# Reading a minibinder's interface with WspB

Our target is the chemotaxis-related protein WspB from Acetobacteraceae, possibly a single domain of it: MLFLLFRLGEDRYAIEAGRIGEVLPMVRIKALPGAPRGVAGLIDHRGAPVPVIDLSALAQGRPAASRLSTRIVLLRDGTPDGTPRWLGLILEHATETLRCEPGDFVDPGVGGGEAPLLGPVRPDPDGMIQWIDPRALLSAEVKDLLFQQAAEAG

Our starting binder has 87 residues: SKLRELIEKFFERLREKLKGAKEEEKHDKRVEAVREFVKDLKKELGIESKKDILKALVELVKAAQKNAEFAEYTFELAVAIRKVLRQ

The binder approaches mainly with helices 3 and 4. They face a hydrophobic patch on the target, including L8, L55, L58 and A59, and a loop carrying L117 and L118, with the target's charged D11 and R37 at the edges. Every structure and binding outcome here comes from computation, and none has been measured. Edited positions are always the binder's.

## Variant 1

We begin with V to L at position 61, Y to F at 73, E to Y at 76 and R to W at 86. V61 touches the target's P116 and L118, and Y73 its R37. E76 and R86 form salt bridges with its R37 and D11, respectively.

The calculation strongly disfavors this variant. No reliable pose emerges, so we cannot trace the cause.

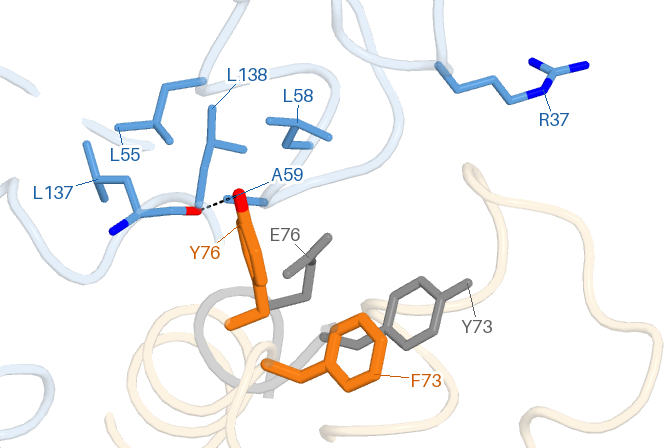
E to Y at 76 and Y to F at 73 near R37 and L58, with old side chains gray, new ones orange and target residues blue. Here and below, any dashes link polar atoms that lie close in one sampled model; only those that persist from model to model count as bonds in the text.

## Variant 2

Now take E to Q at position 72, E to M at 76 and V to N at 79. Both glutamates engage the target's R37, while V79 rests against its L8 and A59.

Binding is predicted to be severely impaired, and the pose is uncertain. Placing polar asparagine against hydrophobic residues may contribute.

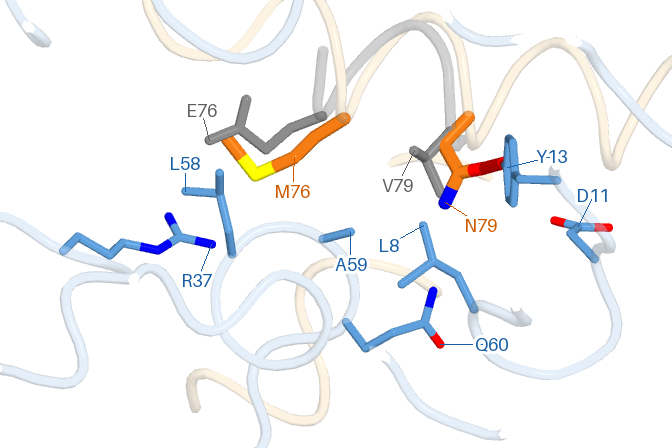
V to N at 79 and E to M at 76 near the target's L8, R37 and A59.

## Variant 3

Here we have E to P at position 76, V to Y at 79, K to A at 83 and R to Q at 86. E76 pairs with the target's R37, V79 meets L8 and A59, K83 grazes D11, and R86 pairs with D11.

These edits are expected to enhance affinity, and become the best design so far. Y79 reaches further, hydrogen-bonding to the target's L8 backbone and Q60. Q86 hydrogen-bonds to D11, P76 touches L58, and the binder's E23 takes over the R37 salt bridge. Tyrosine's ring and hydroxyl plausibly suit this partly polar spot, though no edit is isolated.

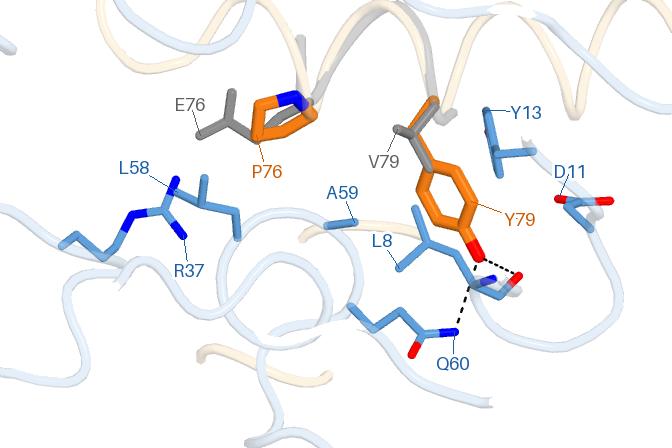
V to Y at 79 and E to P at 76 near the target's L8, L58 and Q60.

## Variant 4

Next come E to I at position 24, K to N at 62 and Y to I at 79. E24 and K62 only skim the target; Y79 bonds to its L8 and Q60.

A large reduction in affinity is expected. I79 keeps hydrophobic contact but cannot make those hydrogen bonds, a likely cost.

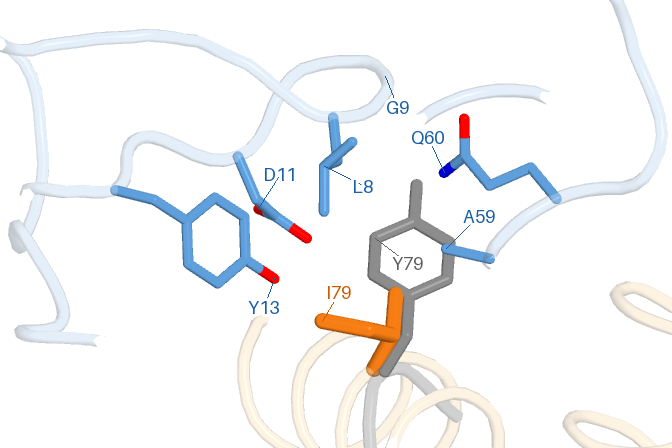
Y to I at 79 near the target's L8, A59 and Q60.

## Variant 5

Consider R to Q at position 30, R to Y at 82 and Q to Y at 86. R30 lies near the target's like-charged R37. R82 hydrogen-bonds to the backbone of its R12 and M128, and Q86 to its D11.

This combination is heavily disfavored by the calculation, with no dependable pose. Perhaps tyrosine cannot reproduce R82's backbone bonds.

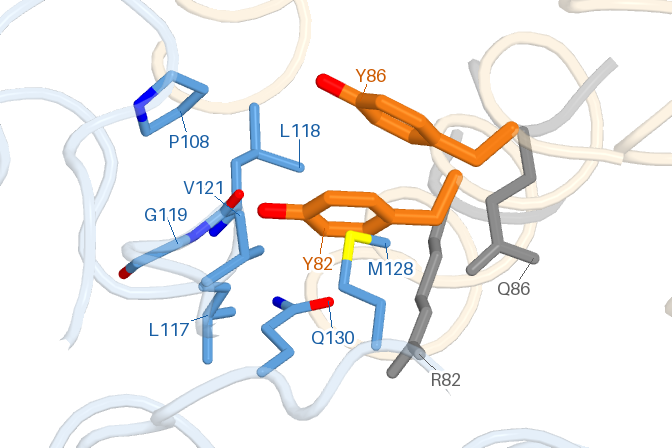
R to Y at 82 and Q to Y at 86, overlaid on the earlier pose, near the target's L118, V121 and M128.

## Variant 6

We try V to I at position 61 and R to N at 82. V61 touches the target's L118; R82 lies along D11, Y13 and Q130.

The pair is predicted to impair binding greatly. I61 still meets L118, but N82 makes only a hydrogen bond to Q130, and the binder's Q86 loses its contacts. Asparagine is probably too short.

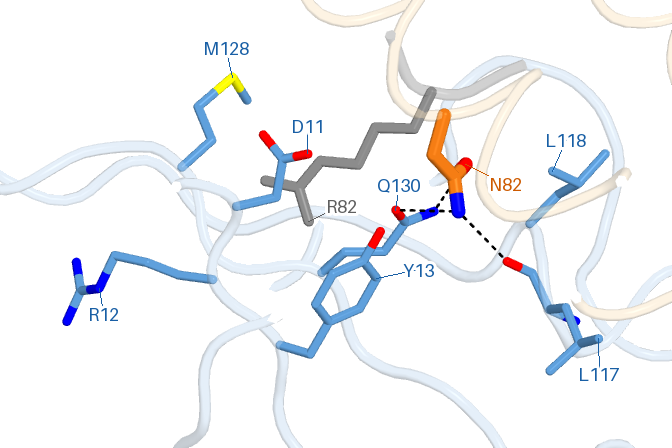
R to N at 82 near the target's R12, M128 and Q130.

## Variant 7

The edits are Y to V at position 79, I to A at 81 and Q to A at 86. The old residues contact the target's L8 and Q60, L118, and D11, respectively.

We expect reduced affinity. V79 makes no hydrogen bonds, and both alanines scarcely reach the target, suggesting that smaller side chains leave this surface underfilled.

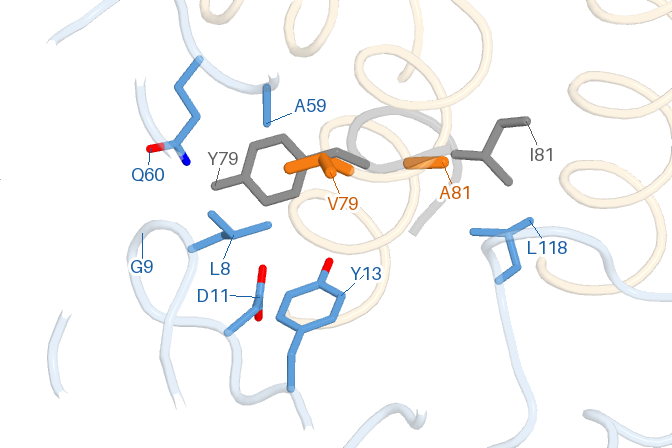
Y to V at 79 and I to A at 81 near the target's L8, Q60 and L118.

## Variant 8

Now come K to L at position 55, V to R at 58 and Q to H at 86. K55 and V58 touch the target's V110, V58 also meets A115, and Q86 contacts D11 and M128.

Predicted binding is essentially unchanged, so we keep the best design so far. L55 retains V110, R58 meets A115 and L118, and H86 retains M128. These positions seem to allow some variety.

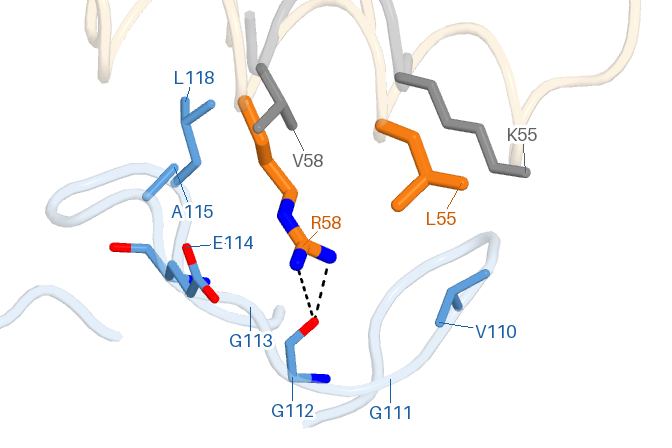
V to R at 58 and K to L at 55 near the target's V110, A115 and L118.

## Variant 9

This variant has E to D at position 24, H to R at 27, K to Y at 51 and R to H at 82. Only R82 is closely engaged, bonding to the target's R12 and M128.

The calculation disfavors it sharply and finds no trustworthy pose. Histidine's shorter reach is one possible cause.

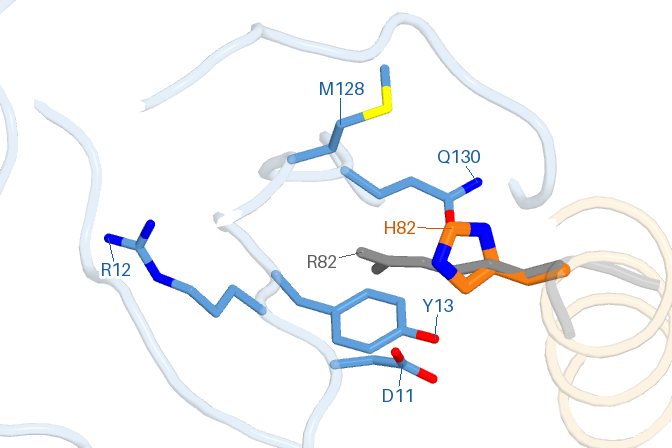
R to H at 82 near the target's D11, R12 and M128.

## Variant 10

Take L to M at position 54 and F to Y at 75. L54 touches the target's P108 and V110; F75 sits among L8, L55, A59, L117 and L137.

Affinity is expected to fall steeply. M54 exchanges V110 for L118, while Y75 gains I132 but loses L55 and L117. A hydroxyl may fit poorly in such an oily pocket.

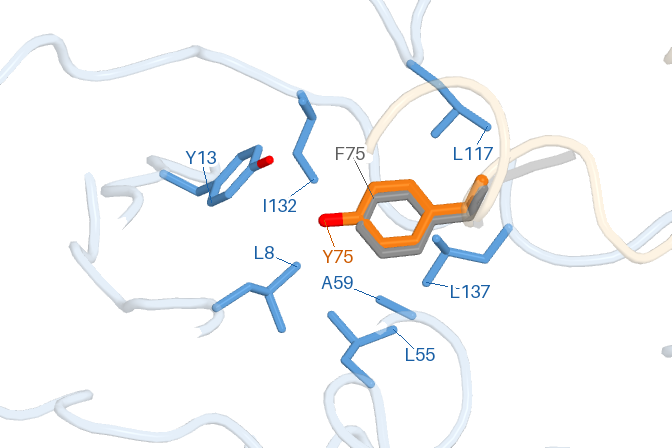
F to Y at 75 among the target's L8, L55, L117 and L137.

## Variant 11

Next are L to V at position 54, R to K at 82 and Q to R at 86. L54 meets the target's P108, R82 its R12 and M128 backbone, and Q86 its D11.

Binding is predicted to be impaired. V54 hardly reaches P108. K82 and R86 both form salt bridges with D11, but the backbone bonds vanish, so charge alone apparently cannot replace R82's branched tip.

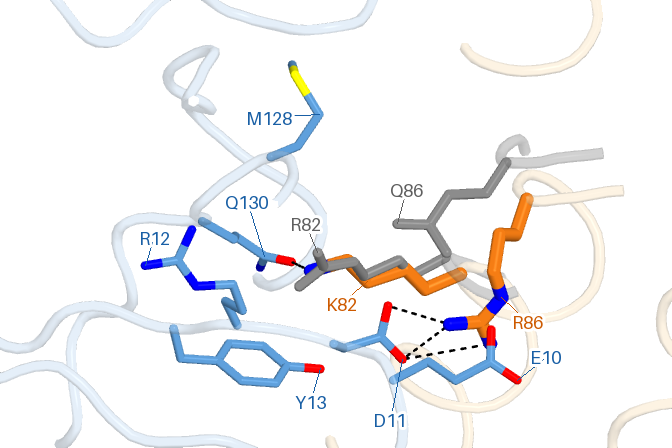
R to K at 82 and Q to R at 86 near the target's E10, D11 and Q130.

## Variant 12

Here we make A to L at position 78 and R to Q at 82. A78 lies against the target's L117, and R82 bonds to its backbone.

The calculation strongly disfavors the pair, leaving the pose unresolved. Crowding at 78 or lost bonds at 82 could be responsible.

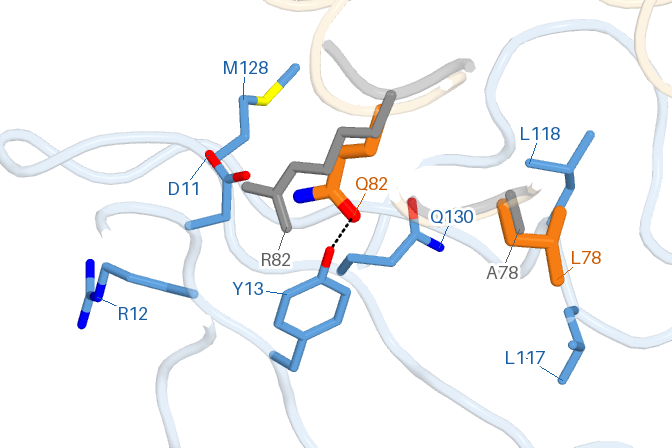
R to Q at 82 and A to L at 78 near the target's R12, L117 and M128.

## Variant 13

We turn to V to Q at position 58, T to Q at 74 and R to K at 82. V58 touches the target's V110 and A115, T74 its L117, and R82 its R12 and M128.

A major loss of affinity is expected. The binder shifts, K82 bonds to the target's L118 and G119 backbone instead, and the binder's E23 leaves R37. Arginine may help hold the original pose.

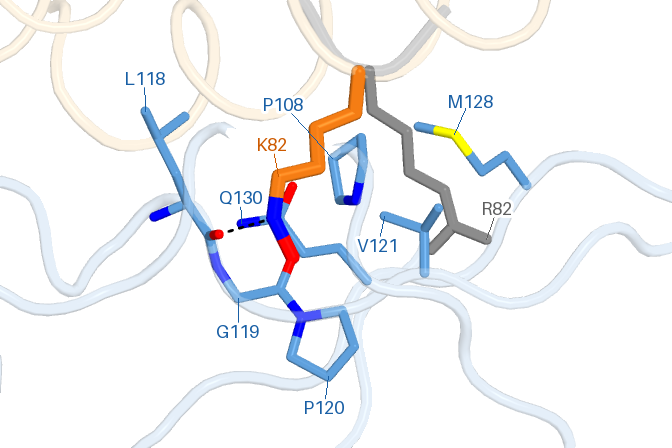
R to K at 82, with the old binder overlaid on the new pose, near the target's L118, G119 and M128.

## Variant 14

Consider R to M at position 30, Q to A at 65 and Q to Y at 86. R30 is near the target's R37, Q65 brushes P116, and Q86 contacts D11 and M128.

This set is predicted to improve binding, and we carry it forward. Y86 lies against the target's V121 and M128, while M30 and A65 make no lasting contact. Hydrophobic packing and relief of charge repulsion may both help. Y86 also appeared in variant 5, but without R82.

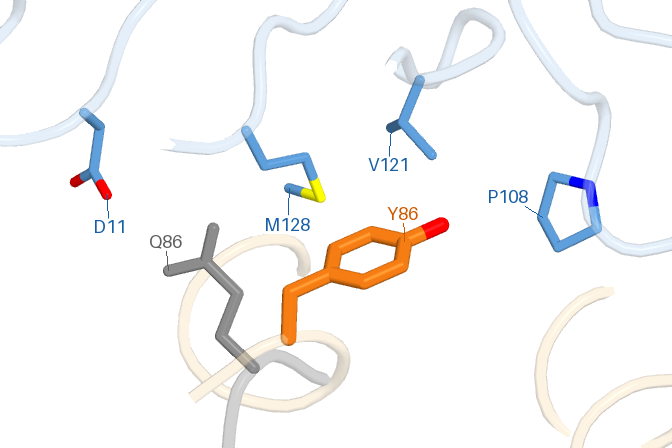
Q to Y at 86 near the target's V121 and M128.

## Variant 15

Now we have E to L at position 23, V to F at 61 and F to V at 75. E23 pairs with the target's R37, V61 touches L118, and F75 fills the hydrophobic pocket.

Binding is predicted to be badly impaired, with no credible pose. An underfilled pocket, crowding at 61 and the missing salt bridge are all candidates.

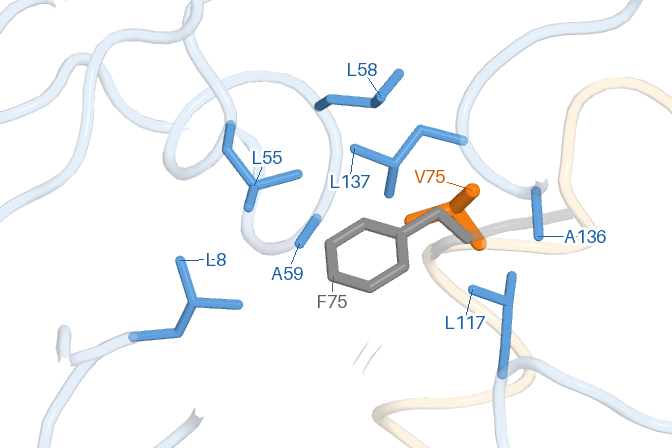
F to V at 75 among the target's L8, L55, L58 and L137.

## Variant 16

The edits are L to V at position 54 and P to S at 76. L54 touches the target's P108 and V110, and P76 its L58.

The calculation favors this variant, making it the best design so far. V54 keeps P108, and S76 hydrogen-bonds to the target's R37 and L58 backbone. Serine may help through those bonds and by suiting a helix better than proline, though it is never tested alone.

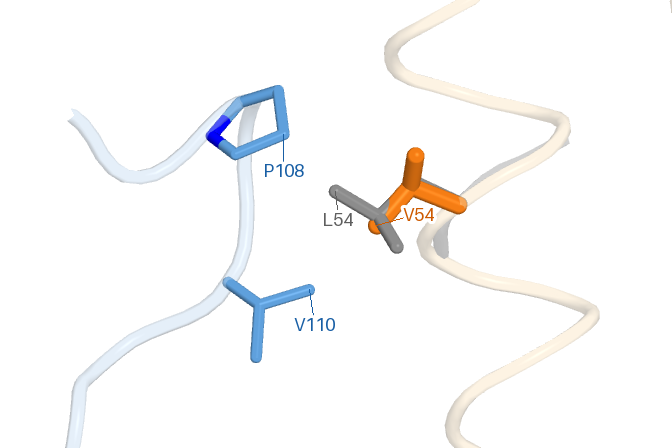
L to V at 54 near the target's P108 and V110.

## Variant 17

Take K to M at position 26, K to R at 51, Y to H at 79 and R to I at 82. The lysines lie by the target's R37 and G109, respectively; Y79 and R82 both bond to its backbone.

Affinity is expected to drop substantially. H79 bonds to the target's Y13 and Q60 instead, and I82 offers only packing. Losing the backbone bonds probably matters.

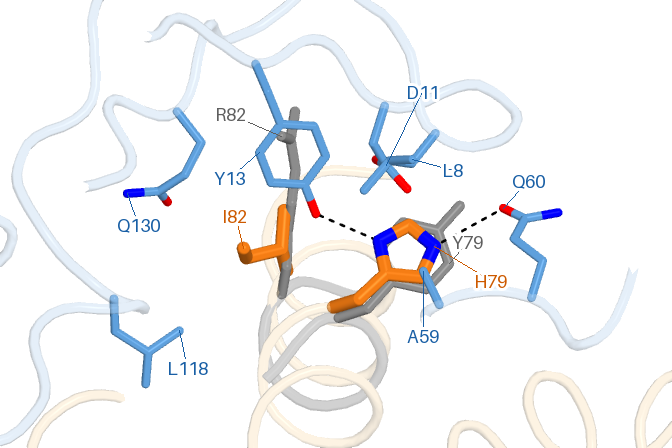
Y to H at 79 and R to I at 82 near the target's Y13, Q60 and Q130.

## Variant 18

Here are E to V at position 23, E to Q at 24 and Y to K at 79. E23 pairs with the target's R37, E24 skims Q60, and Y79 bonds to L8 and D11.

The result is strongly disfavored by the calculation, and no convincing pose forms. Losing the ring or the salt bridge might explain it.

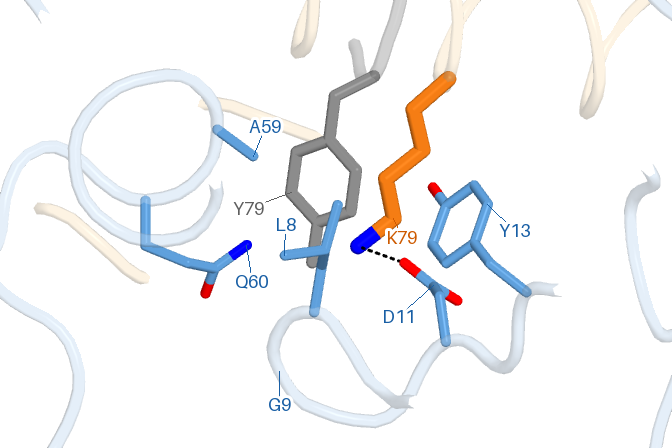
Y to K at 79 near the target's L8, D11 and Y13.

## What WspB wants from a binder

The best design overall is variant 16: SKLRELIEKFFERLREKLKGAKEEEKHDKMVEAVREFVKDLKKELGIESKKDIVKALVELVKAAAKNAEFAEYTFSLAYAIRAVLYQ

It carries M30, V54, A65, S76, Y79, A83 and Y86. Its modelled interface is confident, and its predicted binding is much improved over the start.

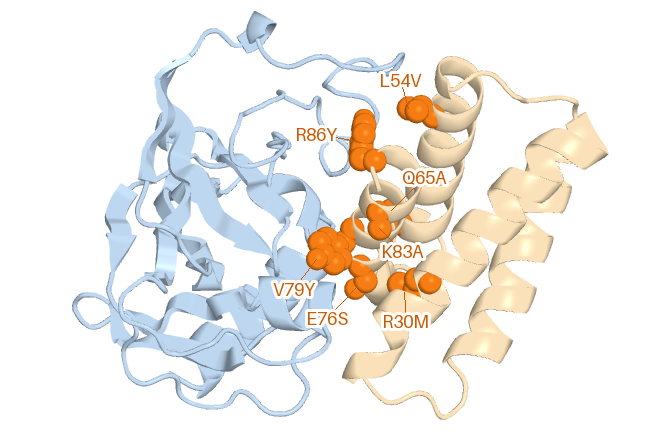
The final complex, with the target pale blue, the binder pale orange and side chains differing from the start as orange spheres.

Because edits came in groups, each positional lesson is an inference. The predictions favor an interface carried by helix 4: phenylalanine at 75 in the target's leucine-rich pocket, tyrosine at 79 bonding to its L8 backbone and D11, and arginine at 82 reaching its R12 and M128 backbone. Every variant replacing one of these three is disfavored.

Around that core, the predictions favor tyrosine at 86 against the target's V121 and M128, and small, polar serine at 76 with glutamate at 23 beside its R37. Compact hydrophobic residues at 61, 78 and 81 cover its L117 and L118. They argue against added bulk at 61, 76 or 78, a hydroxyl or smaller side chain at 75, and trading R82's backbone hydrogen bonds for charge alone.